Scientist: How does a small helical binder grip a site that mixes bare backbone groups, a few greasy side chains and charges of both signs? The target is a NurA domain-containing protein from TACK group archaea.

The target sequence is: MARVLRLPPRIKVLEALGSIADGRINVQDNEAEVTSSTGERTYKVIVRDDGRVYSTDNGTIYRGYIGYPIIALLMIKGKLPYDERIANALSGIPWKRLNETYRKYVIVEQIVLKKAEEKGVPRQVIMDFVNIVMKKLQSMKLVFDEDLVKQKTLF

The starting minibinder is: SIKEIIKIFQKIKQRVFKILKYIKKRIIKEFGADSEEGKKFEKIVFEVRKIFNRVLIKLRQEANQ

In silico complex, binder last:
């Protein structure tokens, strides 16, 4: 079943940048395996040039928005903007612990932005960059398609 | 072209990570999956992956200019 994915919470752009800086994205052409921040899960991600995508992260599967693993793969493939200084400032963040402790994206976002400022990147620079990524995501109109994973079972 | 260079780079990445996977299997067999040796090697793999992703992103940025 194909369905149009909603725009993610803005914090998922931050999480995607951090996942790249943490070395958690193992890319193979149009696919990736993404290790979660705790190492306890591996997400399978597929993107196609026609805008069809697949990912096993909870946001994409259960919440119907563009999950951070999709965002990260699109950045590596050059389909979304990427800024290395911002990404490095977002490395090493314990995403699962923060989200479970505070349970509100707005609160976790402020904590993460403060950590990035401590590494020398002003929060306004980061949020301006996030806005650019969000605008690009909106124009892409990405569609979730479960059939993409079935095509991988053959050589 | 830059696109051809990107394809070659991805093939090299595949071979490197196949070798790293083999080495990891040997470390797990010798020391165990949760050993200090296994954890240290996984950190090295993450550092190698960061380098490959960094180069790939830069190559694609140049292809788009």
């Amino acid at each position: 079943m194909a369905r149009v994915l909603r725009l993610p919470p803005r914090i998922k752009v931050l999480e995607a940048l951090g996942s790249i800086a943490d070395g958690r994205i193992n890319v193979q052409d149009n696919e990736a395996e993404v290790t979660s921040s705790t190492g306890e899960r591996t997400y399978k991600v597929i993107v196609r040039d026609d805008g069809r995508v697949y990912s096993t992260d909870n946001g994409t599967i259960y919440r119907g928005y563009i999950g951070y693993p999709i965002i990260a793969l699109l950045m590596i493939k050059g389909k979304l903007p990427y800024d290395e200084r911002i990404a490095n400032a977002l490395s090493g963040i314990p995403w699962k612990r923060l989200n479970e402790t505070y349970r509100k994206y707005v609160i976790v976002e402020q904590i993460v932005l403060k950590k990035a400022e401590e590494k020398g990147v002003p929060r306004q620079v980061i949020m301006d960059f996030v806005n650019i990524v969000m605008k690009k995501l909106q124009s892409m109109k990405l569609v979730f398609d479960e059939d993409l994973v079935k095509q991988k079972t053959l050589f | 072209s830059i696109k051809e260079i990107i394809k070659i780079f991805q093939k090299i990445k595949q071979r490197v990570f196949k070798i790293l996977k083999y080495i990891k299997k040997r470390i797990i067999k010798e020391f165990g999956a949760d050993s200090e040796e296994g954890k240290k090697f996984e950190k090295i793999v993450f550092e190698v992956r960061k380098i490959f992703n960094r180069v790939l992103i830069k190559l694609r940025q140049e292809a788009n200019q």

Colleague: It has to pair with the backbone, cover the greasy parts and accommodate the charges. The structures here are modelled, so every effect on binding is a prediction too. Each step is compared with the baseline, the best design so far.

Scientist: Binder R49, in helix 2, hydrogen-bonds to the backbone of target G23 and rests against G23, I25 and N26. Is the R49→Q variant a stronger or weaker candidate?

Colleague: Much stronger, the prediction says, and it becomes the baseline. Glutamine keeps the backbone bond and the N26 contact, while binder F17 and F46 gain contacts. A shorter, neutral side chain may let the helices settle closer.

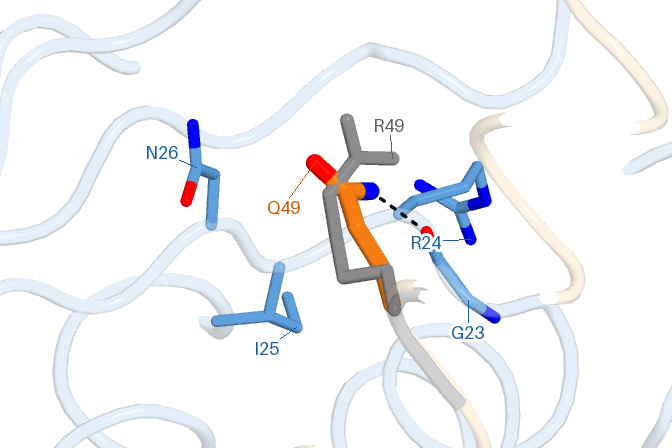
R49→Q beside target G23, I25 and N26, with the old side chain gray, the new one orange and target residues blue. The close-ups each come from a single predicted structure, whose polar contacts are dashed; some don't hold up in repeat predictions, and the text doesn't count them.

Scientist: Further along helix 2, R60 bonds to target I76's backbone and lies against K77. With R60→Y, would the binder hold more firmly?

Colleague: Yes, it is predicted to, so tyrosine stays. It lies against K77 and hydrogen-bonds to it, and binder N64 reaches target G78's backbone. Removing a positive charge beside lysine probably helps.

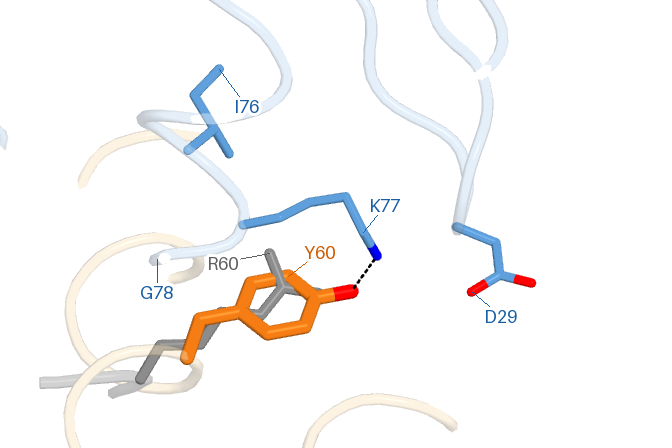
R60→Y near target I76, K77 and G78.

Scientist: Binder R54 forms a salt bridge with target E84, and Y60 bonds to K77. How does R54→K + Y60→N affect recognition?

Colleague: Predicted recognition is essentially the same, and the baseline stands. Lysine keeps the bridge, while asparagine touches K77 and bonds to target I76's backbone. Both may be adequate substitutes, though opposing effects could cancel.

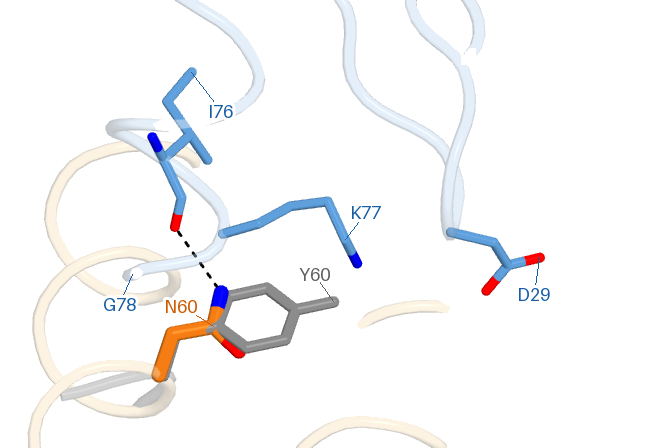
Y60→N near target I76, K77 and G78.

Scientist: L56, in helix 2, nestles against target V27 and I76. What's the verdict on L56→P?

Colleague: Very unfavourable, with far weaker predicted binding. Proline only grazes V27, the binder shifts, and its K13 and Q49 lose bonds to the target's backbone. Proline lacks the amide hydrogen a helix uses, so distortion here is plausible.

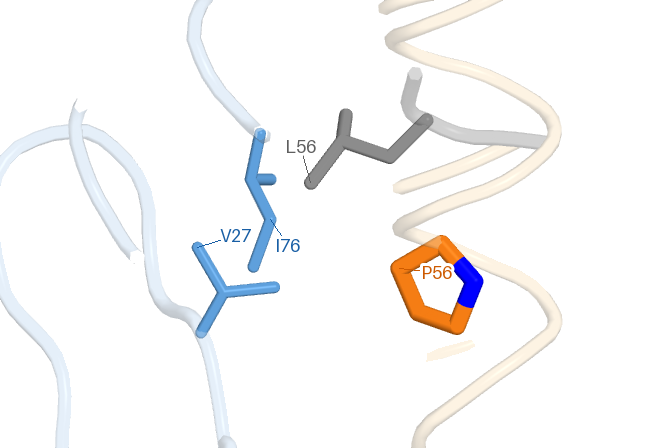
L56→P near target V27 and I76.

Scientist: Take that leucine again, along with the tyrosine on target K77. Does L56→N + Y60→E make a stronger or weaker candidate?

Colleague: Weaker, it seems from the model. Asparagine bonds to target I76's backbone but leaves V27, and glutamate touches K77 without forming a salt bridge. Binder K13 also loses its bond to target N26. Either mutation could be responsible.

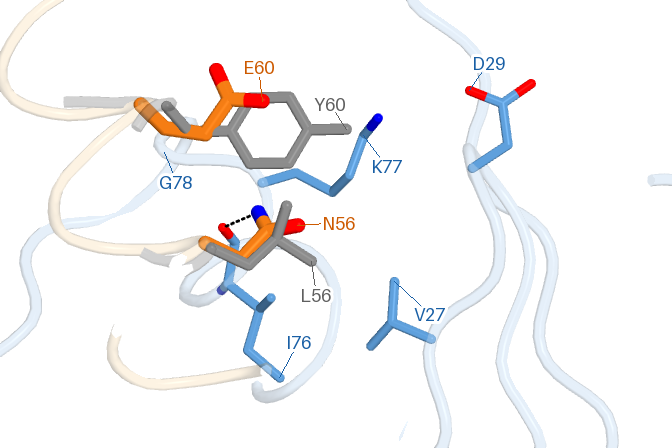
L56→N + Y60→E near target V27, I76 and K77.

Scientist: N64, at the end of helix 2, bonds to target G78's backbone. Would N64→H give a firmer hold?

Colleague: No, the computed hold is about as firm, so asparagine remains. Histidine bonds to the backbone of target K77 instead and touches G78 and K79, apparently an even trade.

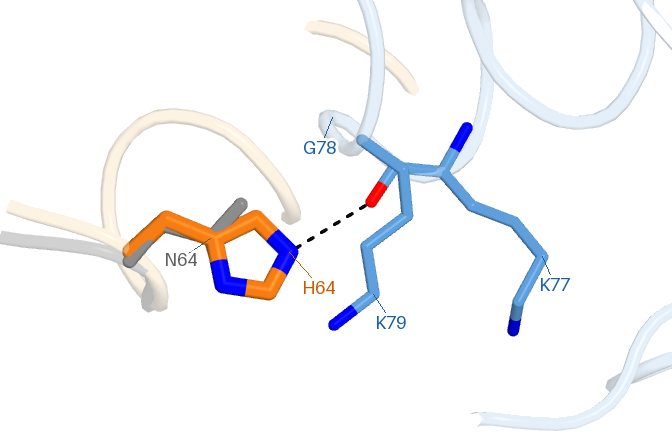
N64→H near target K77, G78 and K79.

Scientist: In helix 1, K13 bonds to target N26 and the backbone of V27. In helix 2, F46 touches target G23. What does K13→Q + F46→R do to recognition?

Colleague: Recognition improves in the prediction, and both mutations join the baseline. Q13 keeps only the V27 bond, and R46 lies against target R24 despite their like charges. Binder Q10 gains bonds to target Q28 and D29, while Q49 gives up its G23 bond and gains one to N26. That wider network may explain the gain, but neither mutation can be credited alone.

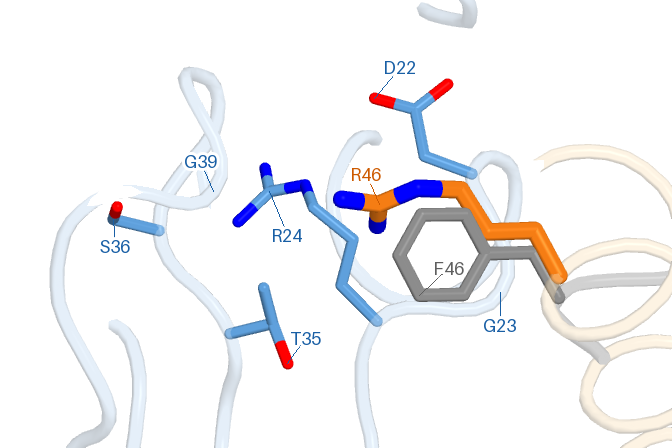
F46→R near target G23, R24 and T35.

Scientist: Binder Q49 now bonds to target N26 and the backbone of I25, and Y60 still bonds to K77. What's the verdict on Q49→R + Y60→N?

Colleague: Unfavourable, with weaker binding expected. Arginine bonds to target G23's backbone instead, asparagine bonds to that of I76, and binder Q10 loses contacts with target V27 and Q28. I suspect the arginine, since replacing it helped earlier and N60 was tolerated in another pairing.

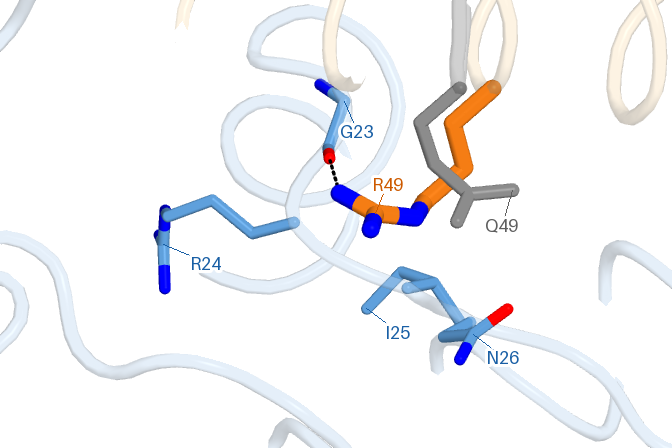
Q49→R near target G23, I25 and N26.

Scientist: I57, in helix 2, sits against target I76 and Y82. Is I57→P a stronger or weaker candidate?

Colleague: Neither; it is modelled as equivalent, and isoleucine stays. Proline keeps both contacts, with small gains and losses elsewhere. Its ring may cover enough of this greasy patch, but the contacts don't explain why the helix tolerates proline here and not at 56.

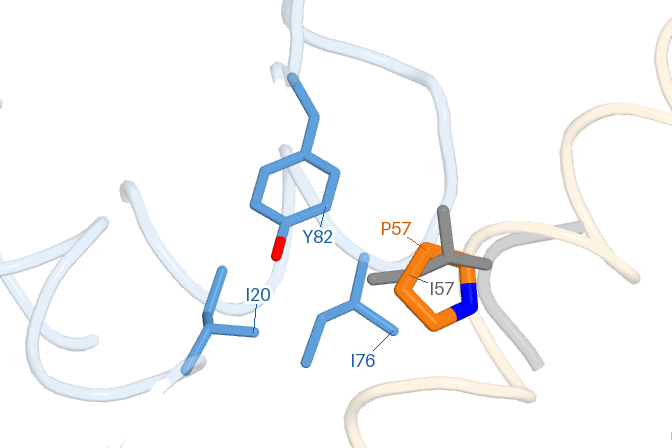
I57→P near target I20, I76 and Y82.

Scientist: Binder Q49 bonds to target I25 and N26, and its neighbour K50 lies along A21, D22 and G23. Would Q49→R + K50→R hold the target more firmly?

Colleague: No, less firmly, by the prediction. R49 again exchanges glutamine's bonds for one to target G23, and R50 keeps only the A21 contact. Arginine at 49 is the recurring suspect, though this pair doesn't isolate it.

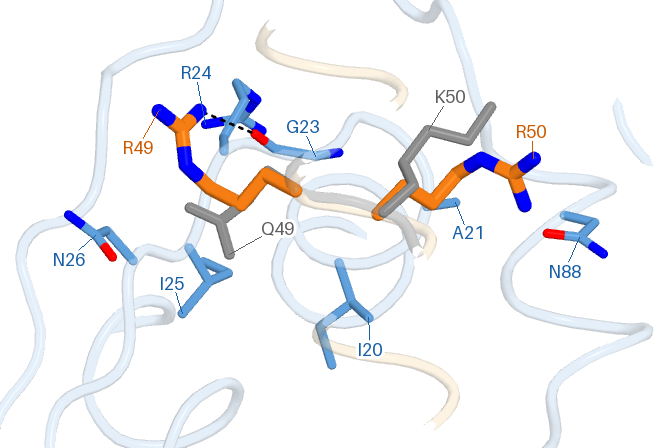
Q49→R + K50→R near target A21, G23, I25 and N26.

Scientist: Binder Q13 bonds to the backbone of target V27. How does recognition respond to Q13→R?

Colleague: It is predicted to suffer. Arginine keeps that bond and adds others to target N26 and Q28, but binder Q10 loses its hold on Q28 and D29. The longer side chain may crowd out its neighbour a helical turn away, costing more than it adds.

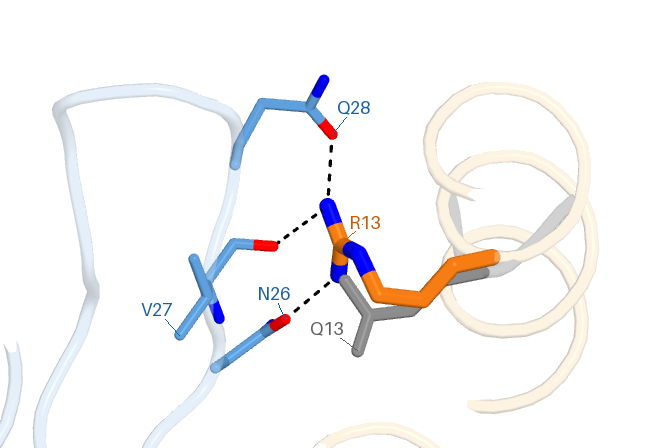
Q13→R near target N26, V27 and Q28.

Scientist: Back to binder L56, against target V27 and I76. What's the verdict on L56→Q?

Colleague: Neutral. Predicted binding is about unchanged, so leucine remains. Glutamine hardly reaches either residue, while binder Y60 gains contact with I76 and loses its bond to K77. Close packing at 56 seems dispensable, perhaps because the tyrosine compensates.

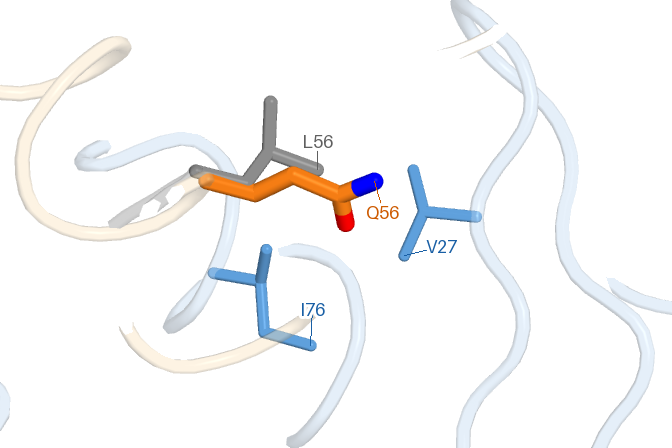
L56→Q near target V27 and I76.

Scientist: From the same leucine on target V27 and I76, is L56→E a stronger or weaker candidate?

Colleague: Weaker, the model suggests. Glutamate touches I76 and forms a salt bridge with target K77, but leaves V27, and binder Q10 loses contacts with V27 and Q28. Since glutamine is tolerated, the likely cost is placing a charge against a greasy surface.

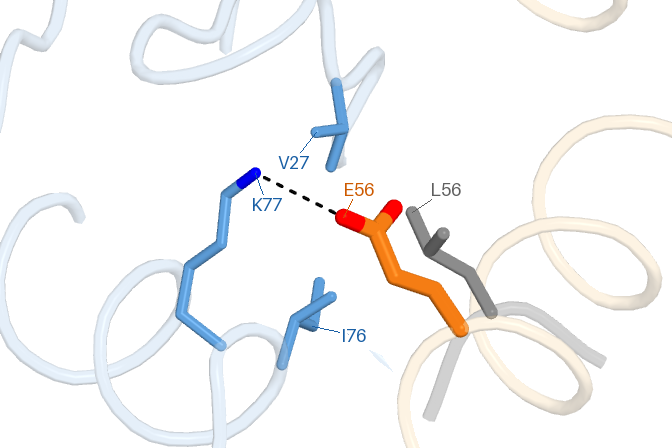
L56→E near target V27, I76 and K77.

Scientist: Q14, in helix 1, leans on target Q28. Would Q14→R tighten the hold?

Colleague: No, the expected hold is about the same, and glutamine stays. Arginine keeps the contact and adds a hydrogen bond to Q28, which may be worth little if water can supply the same bond.

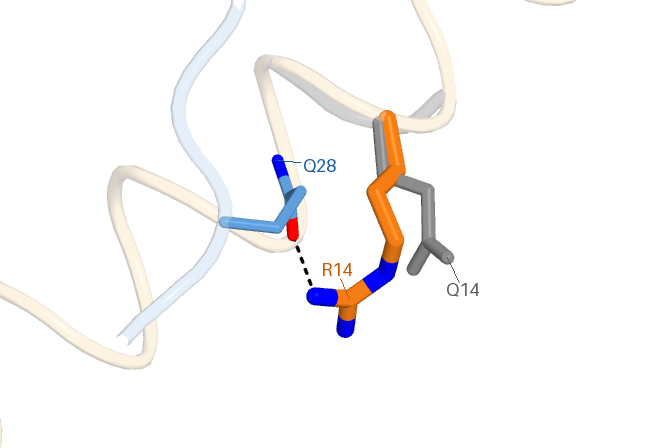
Q14→R near target Q28.

Scientist: Binder R54 pairs with target E84, and L56 covers V27 and I76. What does R54→K + L56→R mean for recognition?

Colleague: Predicted recognition suffers badly. Lysine keeps the bridge, and arginine touches both greasy residues and even bonds to V27's backbone. K54 was tolerated in an earlier pair, so I suspect the bulky charge at 56, although it isn't tested alone.

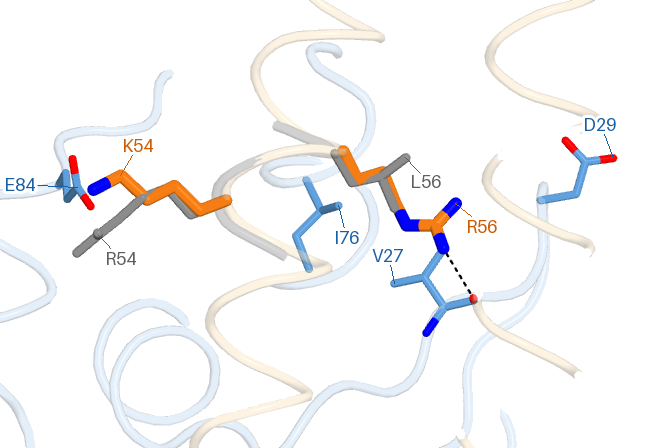
R54→K + L56→R near target V27, I76 and E84.

Scientist: Q10, in helix 1, bonds to the backbones of target V27 and D29, touches Q28, and bonds to it through its own backbone. What's the verdict on Q10→E?

Colleague: Neutral, with similar computed binding, so glutamine is kept. Glutamate retains the Q28 and D29 contacts but loses the V27 bond, probably because its side chain cannot donate a hydrogen bond. That bond appears expendable.

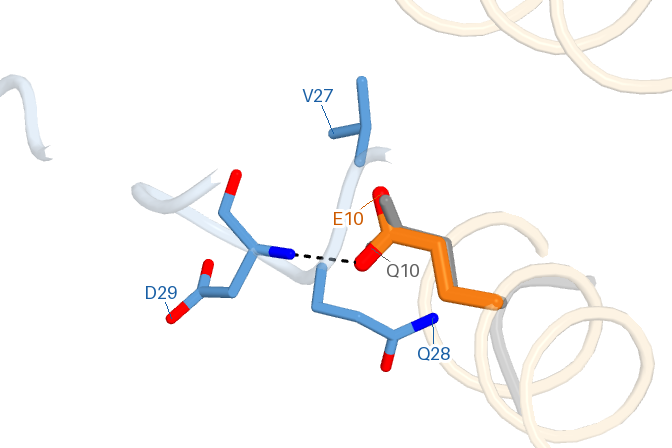
Q10→E near target V27, Q28 and D29.

Scientist: Binder K50 lies along target A21, D22 and G23. Is K50→R alone a stronger or weaker candidate?

Colleague: Neither, according to the prediction, and lysine stays. Arginine touches only A21, so the other contacts seem to matter little. That points to Q49→R as the cause of the loss when the two were combined.

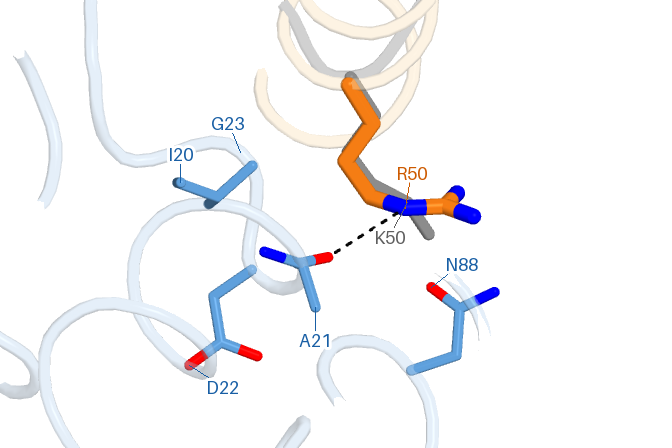
K50→R near target A21, D22 and G23.

Scientist: Which design is best overall?

Colleague: The one carrying K13→Q + F46→R + R49→Q + R60→Y. It is predicted to bind far better than the start, with a confidently modelled interface.

Its sequence is: SIKEIIKIFQKIQQRVFKILKYIKKRIIKEFGADSEEGKKFEKIVREVQKIFNRVLIKLYQEANQ

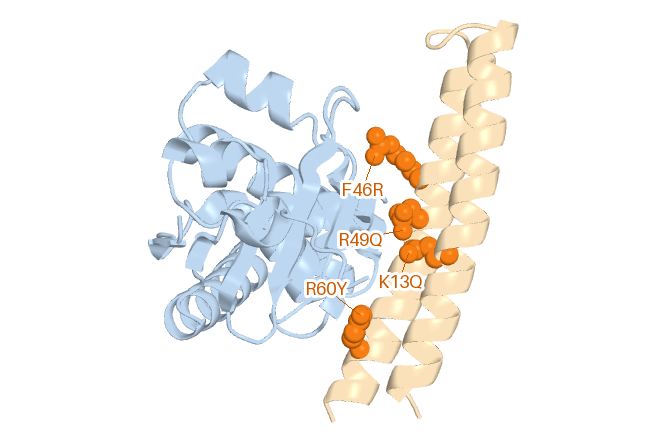
The final complex, with the target pale blue, the binder pale orange and side chains that differ from the start as orange spheres.

Scientist: So what does this target want from a binder?

Colleague: The predictions favour polar side chains that pair with the target's strand and loop from I25 to D29. Binder Q10, Q13, Q49 and N53 do that, with glutamine most clearly preferred at 49. Glutamine at 13 is supported as a pair with R46.

Further along, binder L56 and I57 cover target V27, I76 and Y82. Position 56 suits leucine or neutral glutamine, and 60 suits an uncharged residue such as tyrosine beside target K77. A positive residue at 54 pairs with target E84, while binder positions 10, 14, 50 and 64 each accept the alternative tried.

The predictions argue against arginine at 13, 49 and 60, and against proline or a charge at 56. A new hydrogen bond or salt bridge is no guarantee of a gain, especially if a neighbour loses its grip.